The binder covers a patch of the UPF0102 protein EHM90_02570, from a Chloroflexota bacterium, where a helix lies beside a beta strand. Tryptophans and arginines line this surface, and the strand offers backbone groups for hydrogen bonding.

Target sequence: MGDPRHALGRQAERRVASWLSASGWRILAQRNRSGGAEIDVVALDPDRILVAVEVRLRRSGRSGEAVESVRPEKVLRLRTALTAYARVTPIAHHGLRVDLVAVSPGPEPRTWRLRRLPGVDAW

Starting binder, a nanobody (VHH): EVQLVESGGGLVQPGRSLTLSCAASGSISSSDIMGWYRQAPGKQRELVAAIIDGDLFYADSVKGRFTISRDNAKNSIYLQMNSLRPEDTALYYCARIPQFRGTLTYWGQGTQVTVSS

The two are predicted to dock like this:
Amino acid sequence: MGDPRHALGRQAERRVASWLSASGWRILAQRNRSGGAEIDVVALDPDRILVAVEVRLRRSGRSGEAVESVRPEKVLRLRTALTAYARVTPIAHHGLRVDLVAVSPGPEPRTWRLRRLPGVDAW
Amino acid sequence: EVQLVESGGGLVQPGRSLTLSCAASGSISSSDIMGWYRQAPGKQRELVAAIIDGDLFYADSVKGRFTISRDNAKNSIYLQMNSLRPEDTALYYCARIPQFRGTLTYWGQGTQVTVSS
């Protein structure tokens, strides 16, 4: 039997990829393993920055929970994985970045709110 | 080739409401993303609301004020915009995004929403 939270997490990742694609991003890979880590979404943003996108699904949260879940070690692993991806993938780009996308429930059933926090690897 | 026809924009006072409509040619698949975007002068285009696999998604900037919906019988999507503010002034676009890799986004022509006293 599958863990419902795991299935929801995968669904959230697919939907974030769709949301980003709708926003002018080019999706290159999902759940990509490079450099010893898995990147939820690898994409080029509209300015052709190569981005590792970490997707976080929140059921409810206190102020600051997104900051608490963004650990420097995880961000470093994602940046390293993205660098490894860039090394073996001949995609023209203008730099590397790690972004966080928080997905939280809206006020109605099956309604979701998205907030992107760009450049968490520069914090 | 898919065509999208938008309507419903206009000039309104702050605090008022508007409903935008988008009629799509052909059936809207549950795997397609249908969404509303806006672009204000001097700003990047942003996705405002989307229907993704039956779920409704909203940008944080319009939380609680805008509602996206779909009428399958009319092959249309709508954006109900309540409590409009001057910062909602923008050219609003409907878009359809097939879930296939490499497929281009299908855009409407855009409808202007202006919120001003």

Residues are numbered sequentially along each chain, without an antibody scheme. Every structure here is predicted, and every outcome comes from comparing computed interfaces rather than from measurement.

At the start, the binder's CDR2 runs along the target's strand, while side chains from all three CDRs and the framework meet the helix. Each trial makes one or two swaps in the template, the best binder so far.

## Trial 1: Asp55 and Ala59

What happens with proline in place of Asp55 and glutamate in place of Ala59? The modelled interaction gets far weaker. Asp55 forms salt bridges with target Arg15 and Arg110 and a hydrogen bond with target Trp112, while Ala59 rests on target Trp19. The variant cannot be placed reliably, and either the lost charge or the added one could be responsible, as could proline's rigidity.

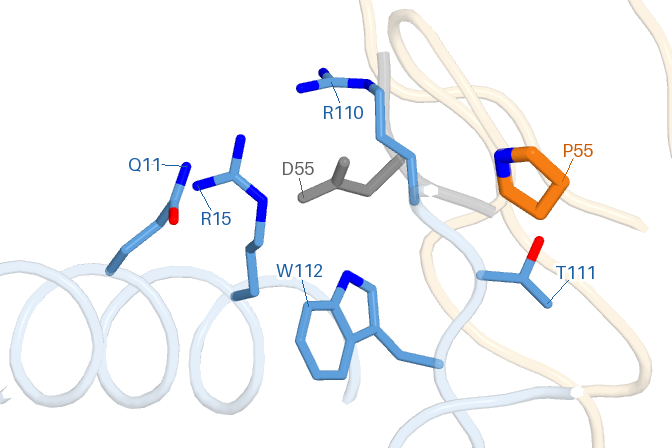
Proline (orange) in place of Asp55 (gray), overlaid on the template's pose near target Arg15, Arg110 and Trp112 (blue). Only one of the repeated predictions is pictured each time, with dashes for its possible hydrogen bonds; the text counts only contacts that most of the models share.

## Trial 2: Phe57

How does leucine fare in place of Phe57? It leaves the modelled interaction much weaker. The phenyl ring nestles among target Arg15, Trp19, Trp112 and Leu114. Leucine is hydrophobic too, but probably fills that space less well, and no dependable binding arrangement emerges.

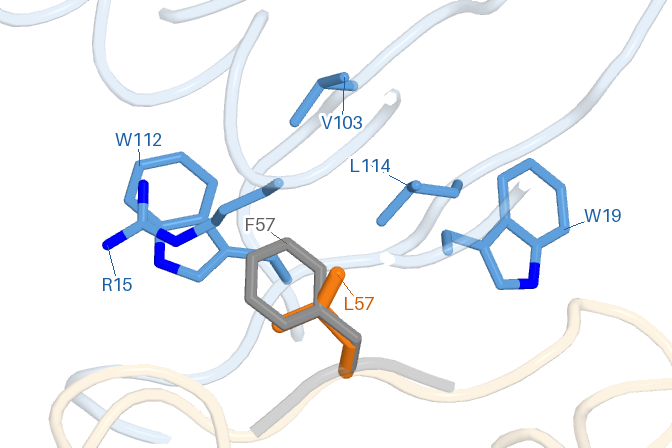
Leucine in place of Phe57, among target Arg15, Trp19, Trp112 and Leu114.

## Trial 3: Phe57

And isoleucine in place of Phe57? Again the predicted interaction is far weaker, with the binder's position uncertain. Moving the branch toward the backbone presumably does nothing to restore a flat face against the target's tryptophans.

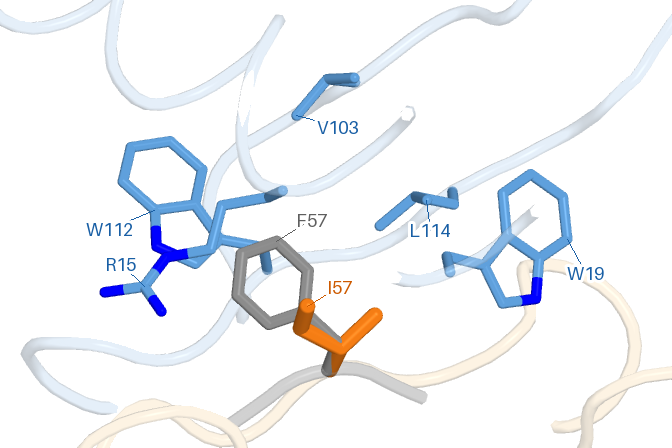
Isoleucine in place of Phe57, beside target Trp19 and Trp112.

## Trial 4: Phe57

What about a charge, with lysine in place of Phe57? The modelled interaction weakens sharply, and no convincing complex forms. Lysine would put a positive group in the ring's largely hydrophobic site, near target Arg15, which may compound the loss of the ring.

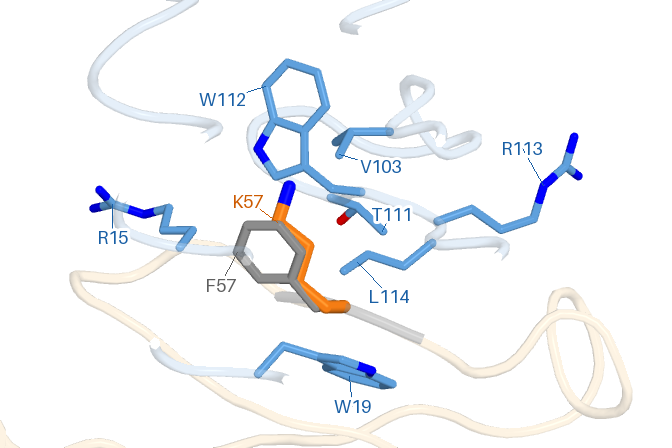
Lysine in place of Phe57, overlaid on the template's pose near target Arg15, Trp19 and Trp112.

## Trial 5: Gly102

Over in CDR3, what does proline do in place of Gly102? The modelled interaction gets far stronger, and this variant becomes the template. Glycine has no lasting contact with the target, whereas proline just brushes target Ser21. So light a touch hardly explains the gain. Proline may also help by restricting a loop that glycine leaves flexible.

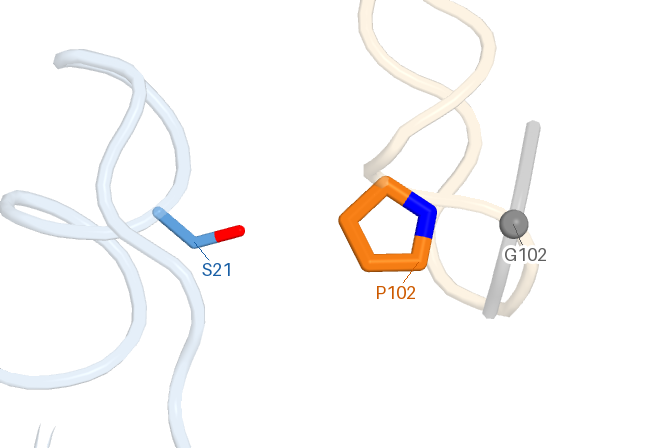
Proline in place of Gly102 near target Ser21, with the old binder overlaid on the new pose.

## Trial 6: Leu56

What follows from proline in place of Leu56? Predicted binding becomes much weaker. Leu56 lies against target Thr111, and its backbone hydrogen-bonds to the backbones of target Arg110 and Trp112. With proline, the binder sits differently and this position keeps no consistent contact. Proline lacks an amide hydrogen, so it likely breaks the strand pairing.

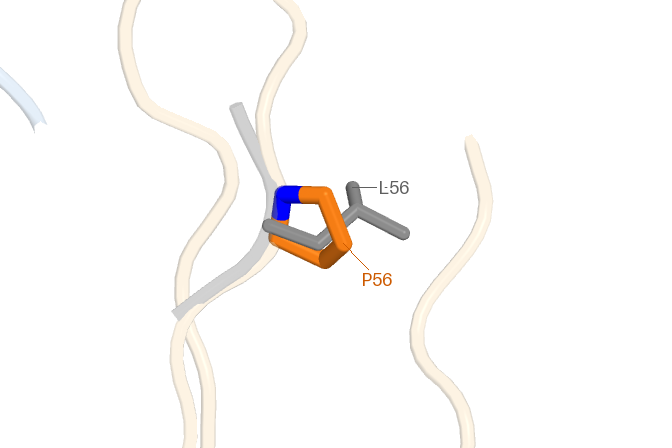
Proline in place of Leu56, with the old binder overlaid on the new pose.

## Trial 7: Leu56

How about threonine in place of Leu56? The modelled interaction is far weaker, and the binder finds no clear seat. Threonine can still make backbone hydrogen bonds, so the side chain seems to matter as well, perhaps through leucine's fit against target Thr111.

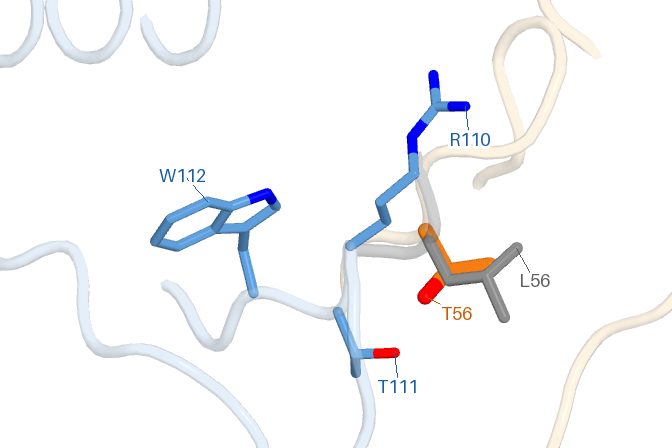
Threonine in place of Leu56, overlaid on the template's pose along target Arg110, Thr111 and Trp112.

## Trial 8: Asp55

What comes of tyrosine in place of Asp55? A much weaker modelled interaction results, with no trustworthy placement. A bulky, neutral ring cannot reproduce aspartate's salt bridges to target Arg15 and Arg110, and it may crowd target Trp112.

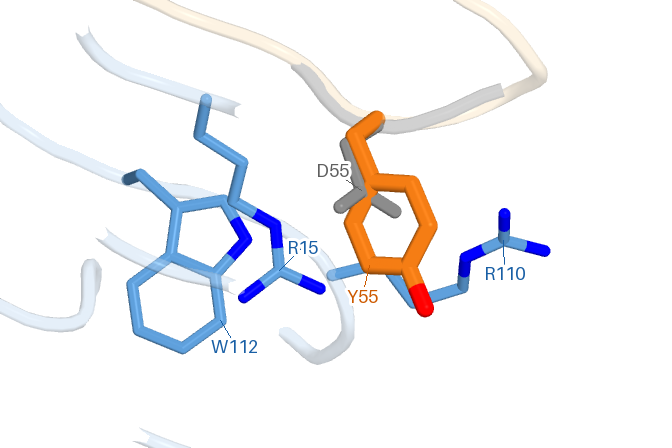
Tyrosine in place of Asp55, overlaid on the template's pose near target Arg15, Arg110 and Trp112.

## Trial 9: Leu56 and Pro102

What if threonine in place of Leu56 comes with alanine in place of Pro102? The predicted interaction gets far weaker. The original side chains touch target Thr111 and Ser21 respectively, but the new contacts are uncertain. Threonine alone already causes a large loss, so we cannot judge alanine's share.

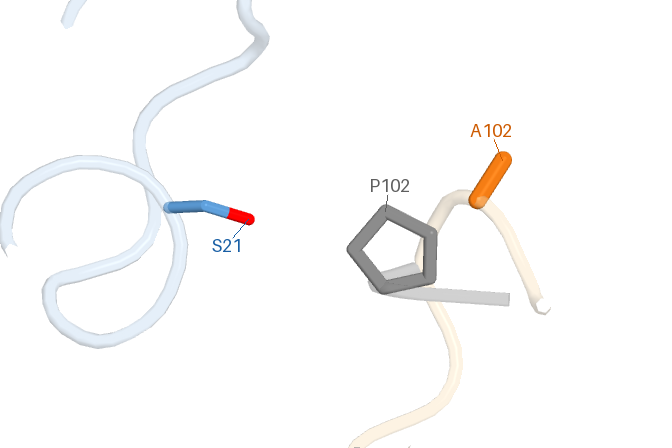
Alanine in place of Pro102, overlaid on the template's pose beside target Ser21.

## Trial 10: Asp55 and Leu56

Where do tyrosine in place of Asp55 and glutamine in place of Leu56 lead? To a much weaker modelled interaction, without a settled orientation. The pair removes both the charge facing the target's arginines and the leucine on target Thr111. Tyrosine is enough for a large loss in trial 8, leaving glutamine's effect unknown.

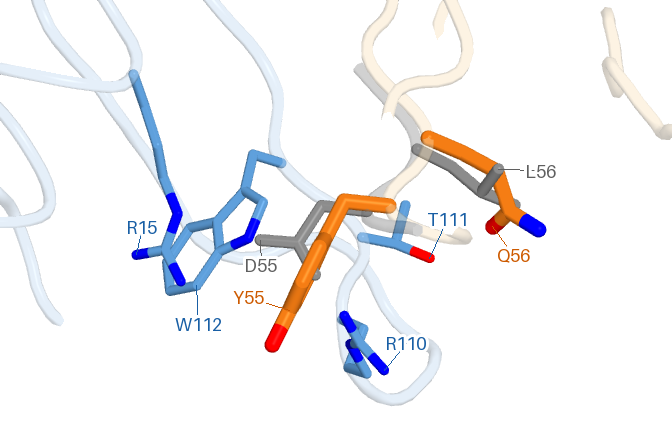
Tyrosine and glutamine in place of Asp55 and Leu56, overlaid on the template's pose near target Arg110 and Thr111.

## Trial 11: Phe57 and Pro102

What of proline in place of Phe57, plus methionine in place of Pro102? Computed binding turns far weaker, and the complex is poorly defined. The ring against target Trp19 and Trp112 goes, as does the proline by target Ser21. Either loss might contribute, and the new proline could also distort CDR2.

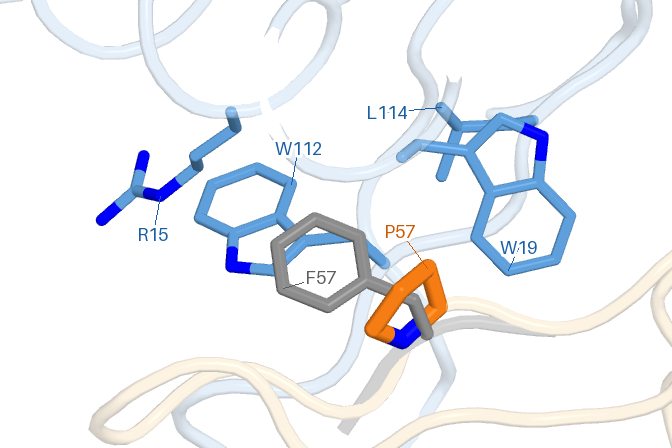
Proline in place of Phe57, overlaid on the template's pose near target Trp19 and Trp112.

## Trial 12: Ala50 and Leu56

How does the binder respond to tyrosines in place of both Ala50 and Leu56? Its modelled interaction gets much weaker, with no reliable fit. Little Ala50 sits against target Trp19, where a ring may lack room, though replacing the leucine on target Thr111 could equally explain the result.

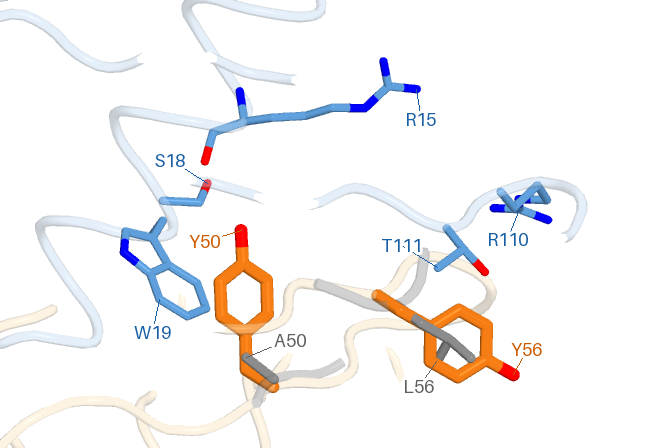
Tyrosines in place of Ala50 and Leu56, overlaid on the template's pose near target Trp19 and Thr111.

## Trial 13: Asp55 and Phe57

What do asparagine in place of Asp55 and valine in place of Phe57 bring? The predicted interaction weakens greatly, and its geometry is in doubt. Asparagine keeps aspartate's shape without the charge that pairs with the target's arginines, and valine offers the target's tryptophans less surface. Their effects cannot be separated here.

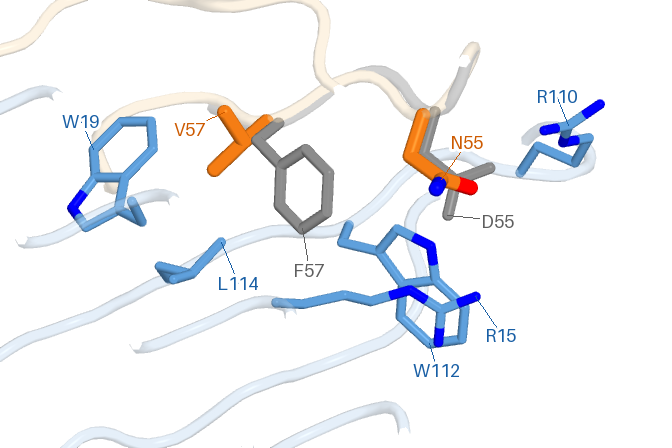
Asparagine and valine in place of Asp55 and Phe57, overlaid on the template's pose near target Arg110 and Trp112.

## Trial 14: Phe100

What is the effect of lysine in place of Phe100? The modelled interaction stays about the same, and the template keeps phenylalanine. Neither side chain engages the target consistently, which probably explains the tolerance. Elsewhere, binder Gln44 gains a hydrogen bond to target Asp47, without evident benefit.

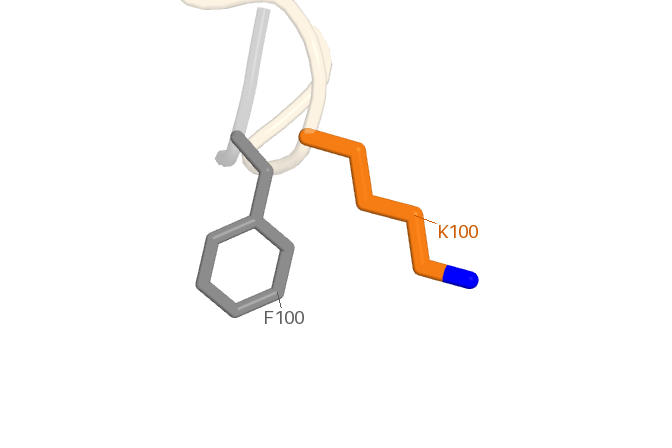
Lysine in place of Phe100, with the old binder overlaid on the new pose.

## Trial 15: Ile33 and Ile52

What happens with leucines in place of Ile33 and Ile52? The modelled interaction becomes far weaker. Both isoleucines press on target Ser18, while the variant has no assured position. Size and hydrophobicity hardly change, which suggests that side-chain shape matters at one or both sites.

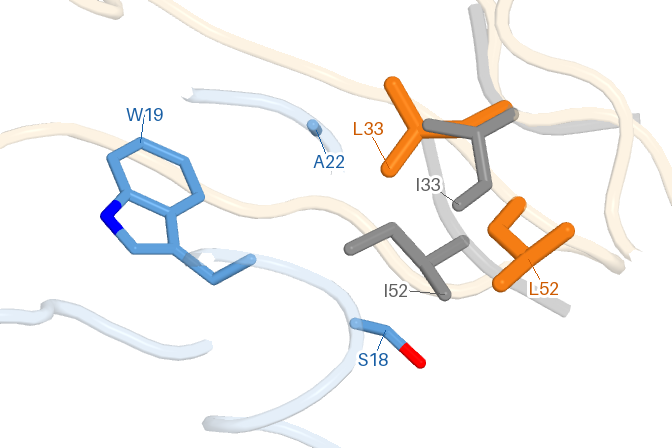
Leucines in place of Ile33 and Ile52, overlaid on the template's pose near target Ser18, Trp19 and Ala22.

## Trial 16: Leu56 and Phe57

How do proline in place of Leu56 and leucine in place of Phe57 behave together? As each does alone, they make predicted binding much weaker. No credible complex appears, plausibly because both the pairing with the target's strand and the packing against its tryptophans suffer.

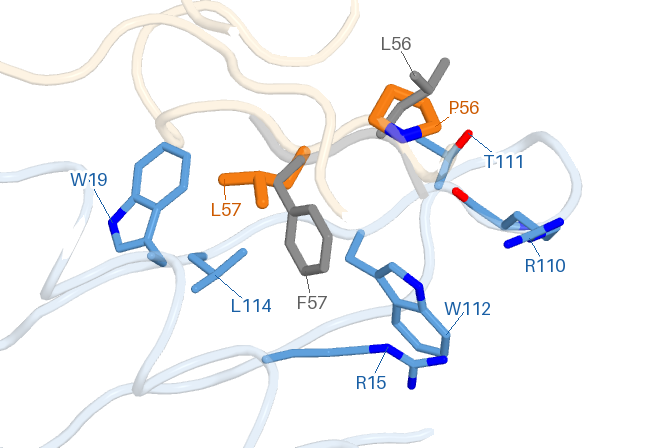
Proline and leucine in place of Leu56 and Phe57, overlaid on the template's pose near target Trp19 and Trp112.

## Trial 17: Leu56 and Phe57

And tryptophans in place of both Leu56 and Phe57? The modelled interaction is again far weaker, with no firm placement. The larger rings may not fit where leucine meets target Thr111 and phenylalanine meets target Trp19 and Trp112, but we cannot single out either swap.

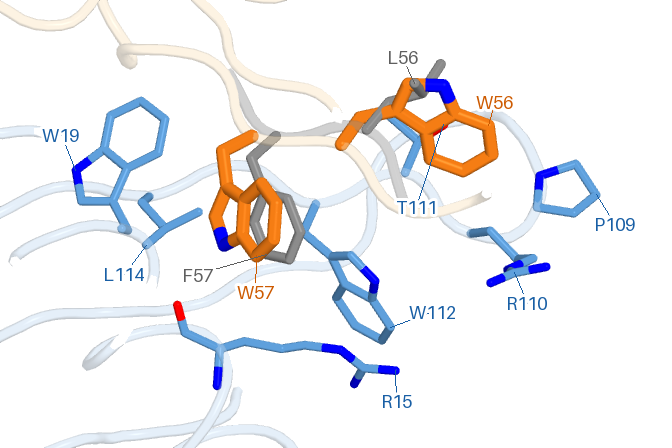
Tryptophans in place of Leu56 and Phe57, overlaid on the template's pose near target Trp19, Thr111 and Trp112.

## Trial 18: Asp53 and Ile97

What about glycine in place of Asp53 with valine in place of Ile97? The modelled interaction gets stronger, and both swaps enter the template. Glycine keeps the backbone hydrogen bond to target Arg110, and valine, like isoleucine, rests on target Ala22. Meanwhile, binder Asp55 loses its salt bridge to target Arg15. These contacts do not explain the gain, which belongs to the pair.

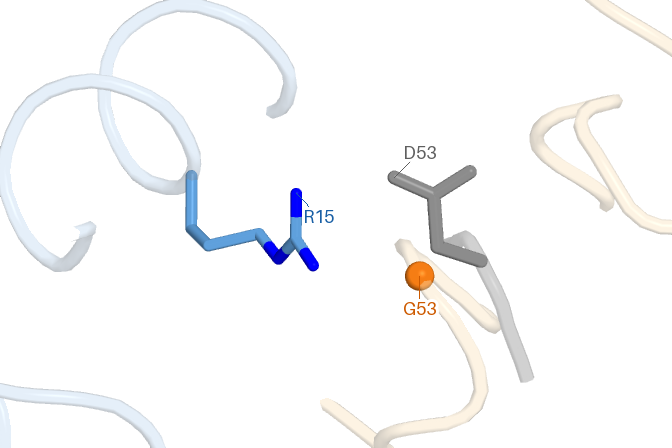
Glycine in place of Asp53, near target Arg15.

## What this target wants

The best design carries Gly53, Val97 and Pro102. Its modelled interaction is far stronger than the starting binder's, although the interface is predicted with only moderate confidence.

Final sequence: EVQLVESGGGLVQPGRSLTLSCAASGSISSSDIMGWYRQAPGKQRELVAAIIGGDLFYADSVKGRFTISRDNAKNSIYLQMNSLRPEDTALYYCARVPQFRPTLTYWGQGTQVTVSS

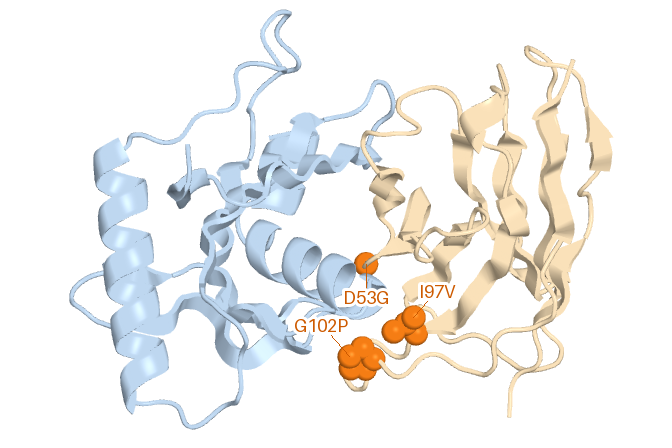
The final complex, with the target pale blue, the binder pale orange and side chains that differ from the start as orange spheres.

The predictions favor an interface built around CDR2. Binder Leu56 and Tyr58, joined by framework Asp60, pair backbone to backbone with the target between Arg110 and Leu114. Phenylalanine is preferred at binder position 57, against target Trp19 and Trp112, and leucine at 56, against target Thr111. Binder position 55 suits a small acid near target Arg110.

Along the target's helix, the favored binder keeps branched hydrophobic side chains at 33 and 52 and alanines at 50 and 59, though these are varied only in double swaps. Proline at 102 gives the one predicted gain traceable to a single swap, while glycine at 53 and valine at 97 help as a pair.

The predictions argue against aliphatic side chains or lysine at binder position 57, proline or threonine at 56, and tyrosine at 55. Position 100, which makes no lasting contact, appears more forgiving.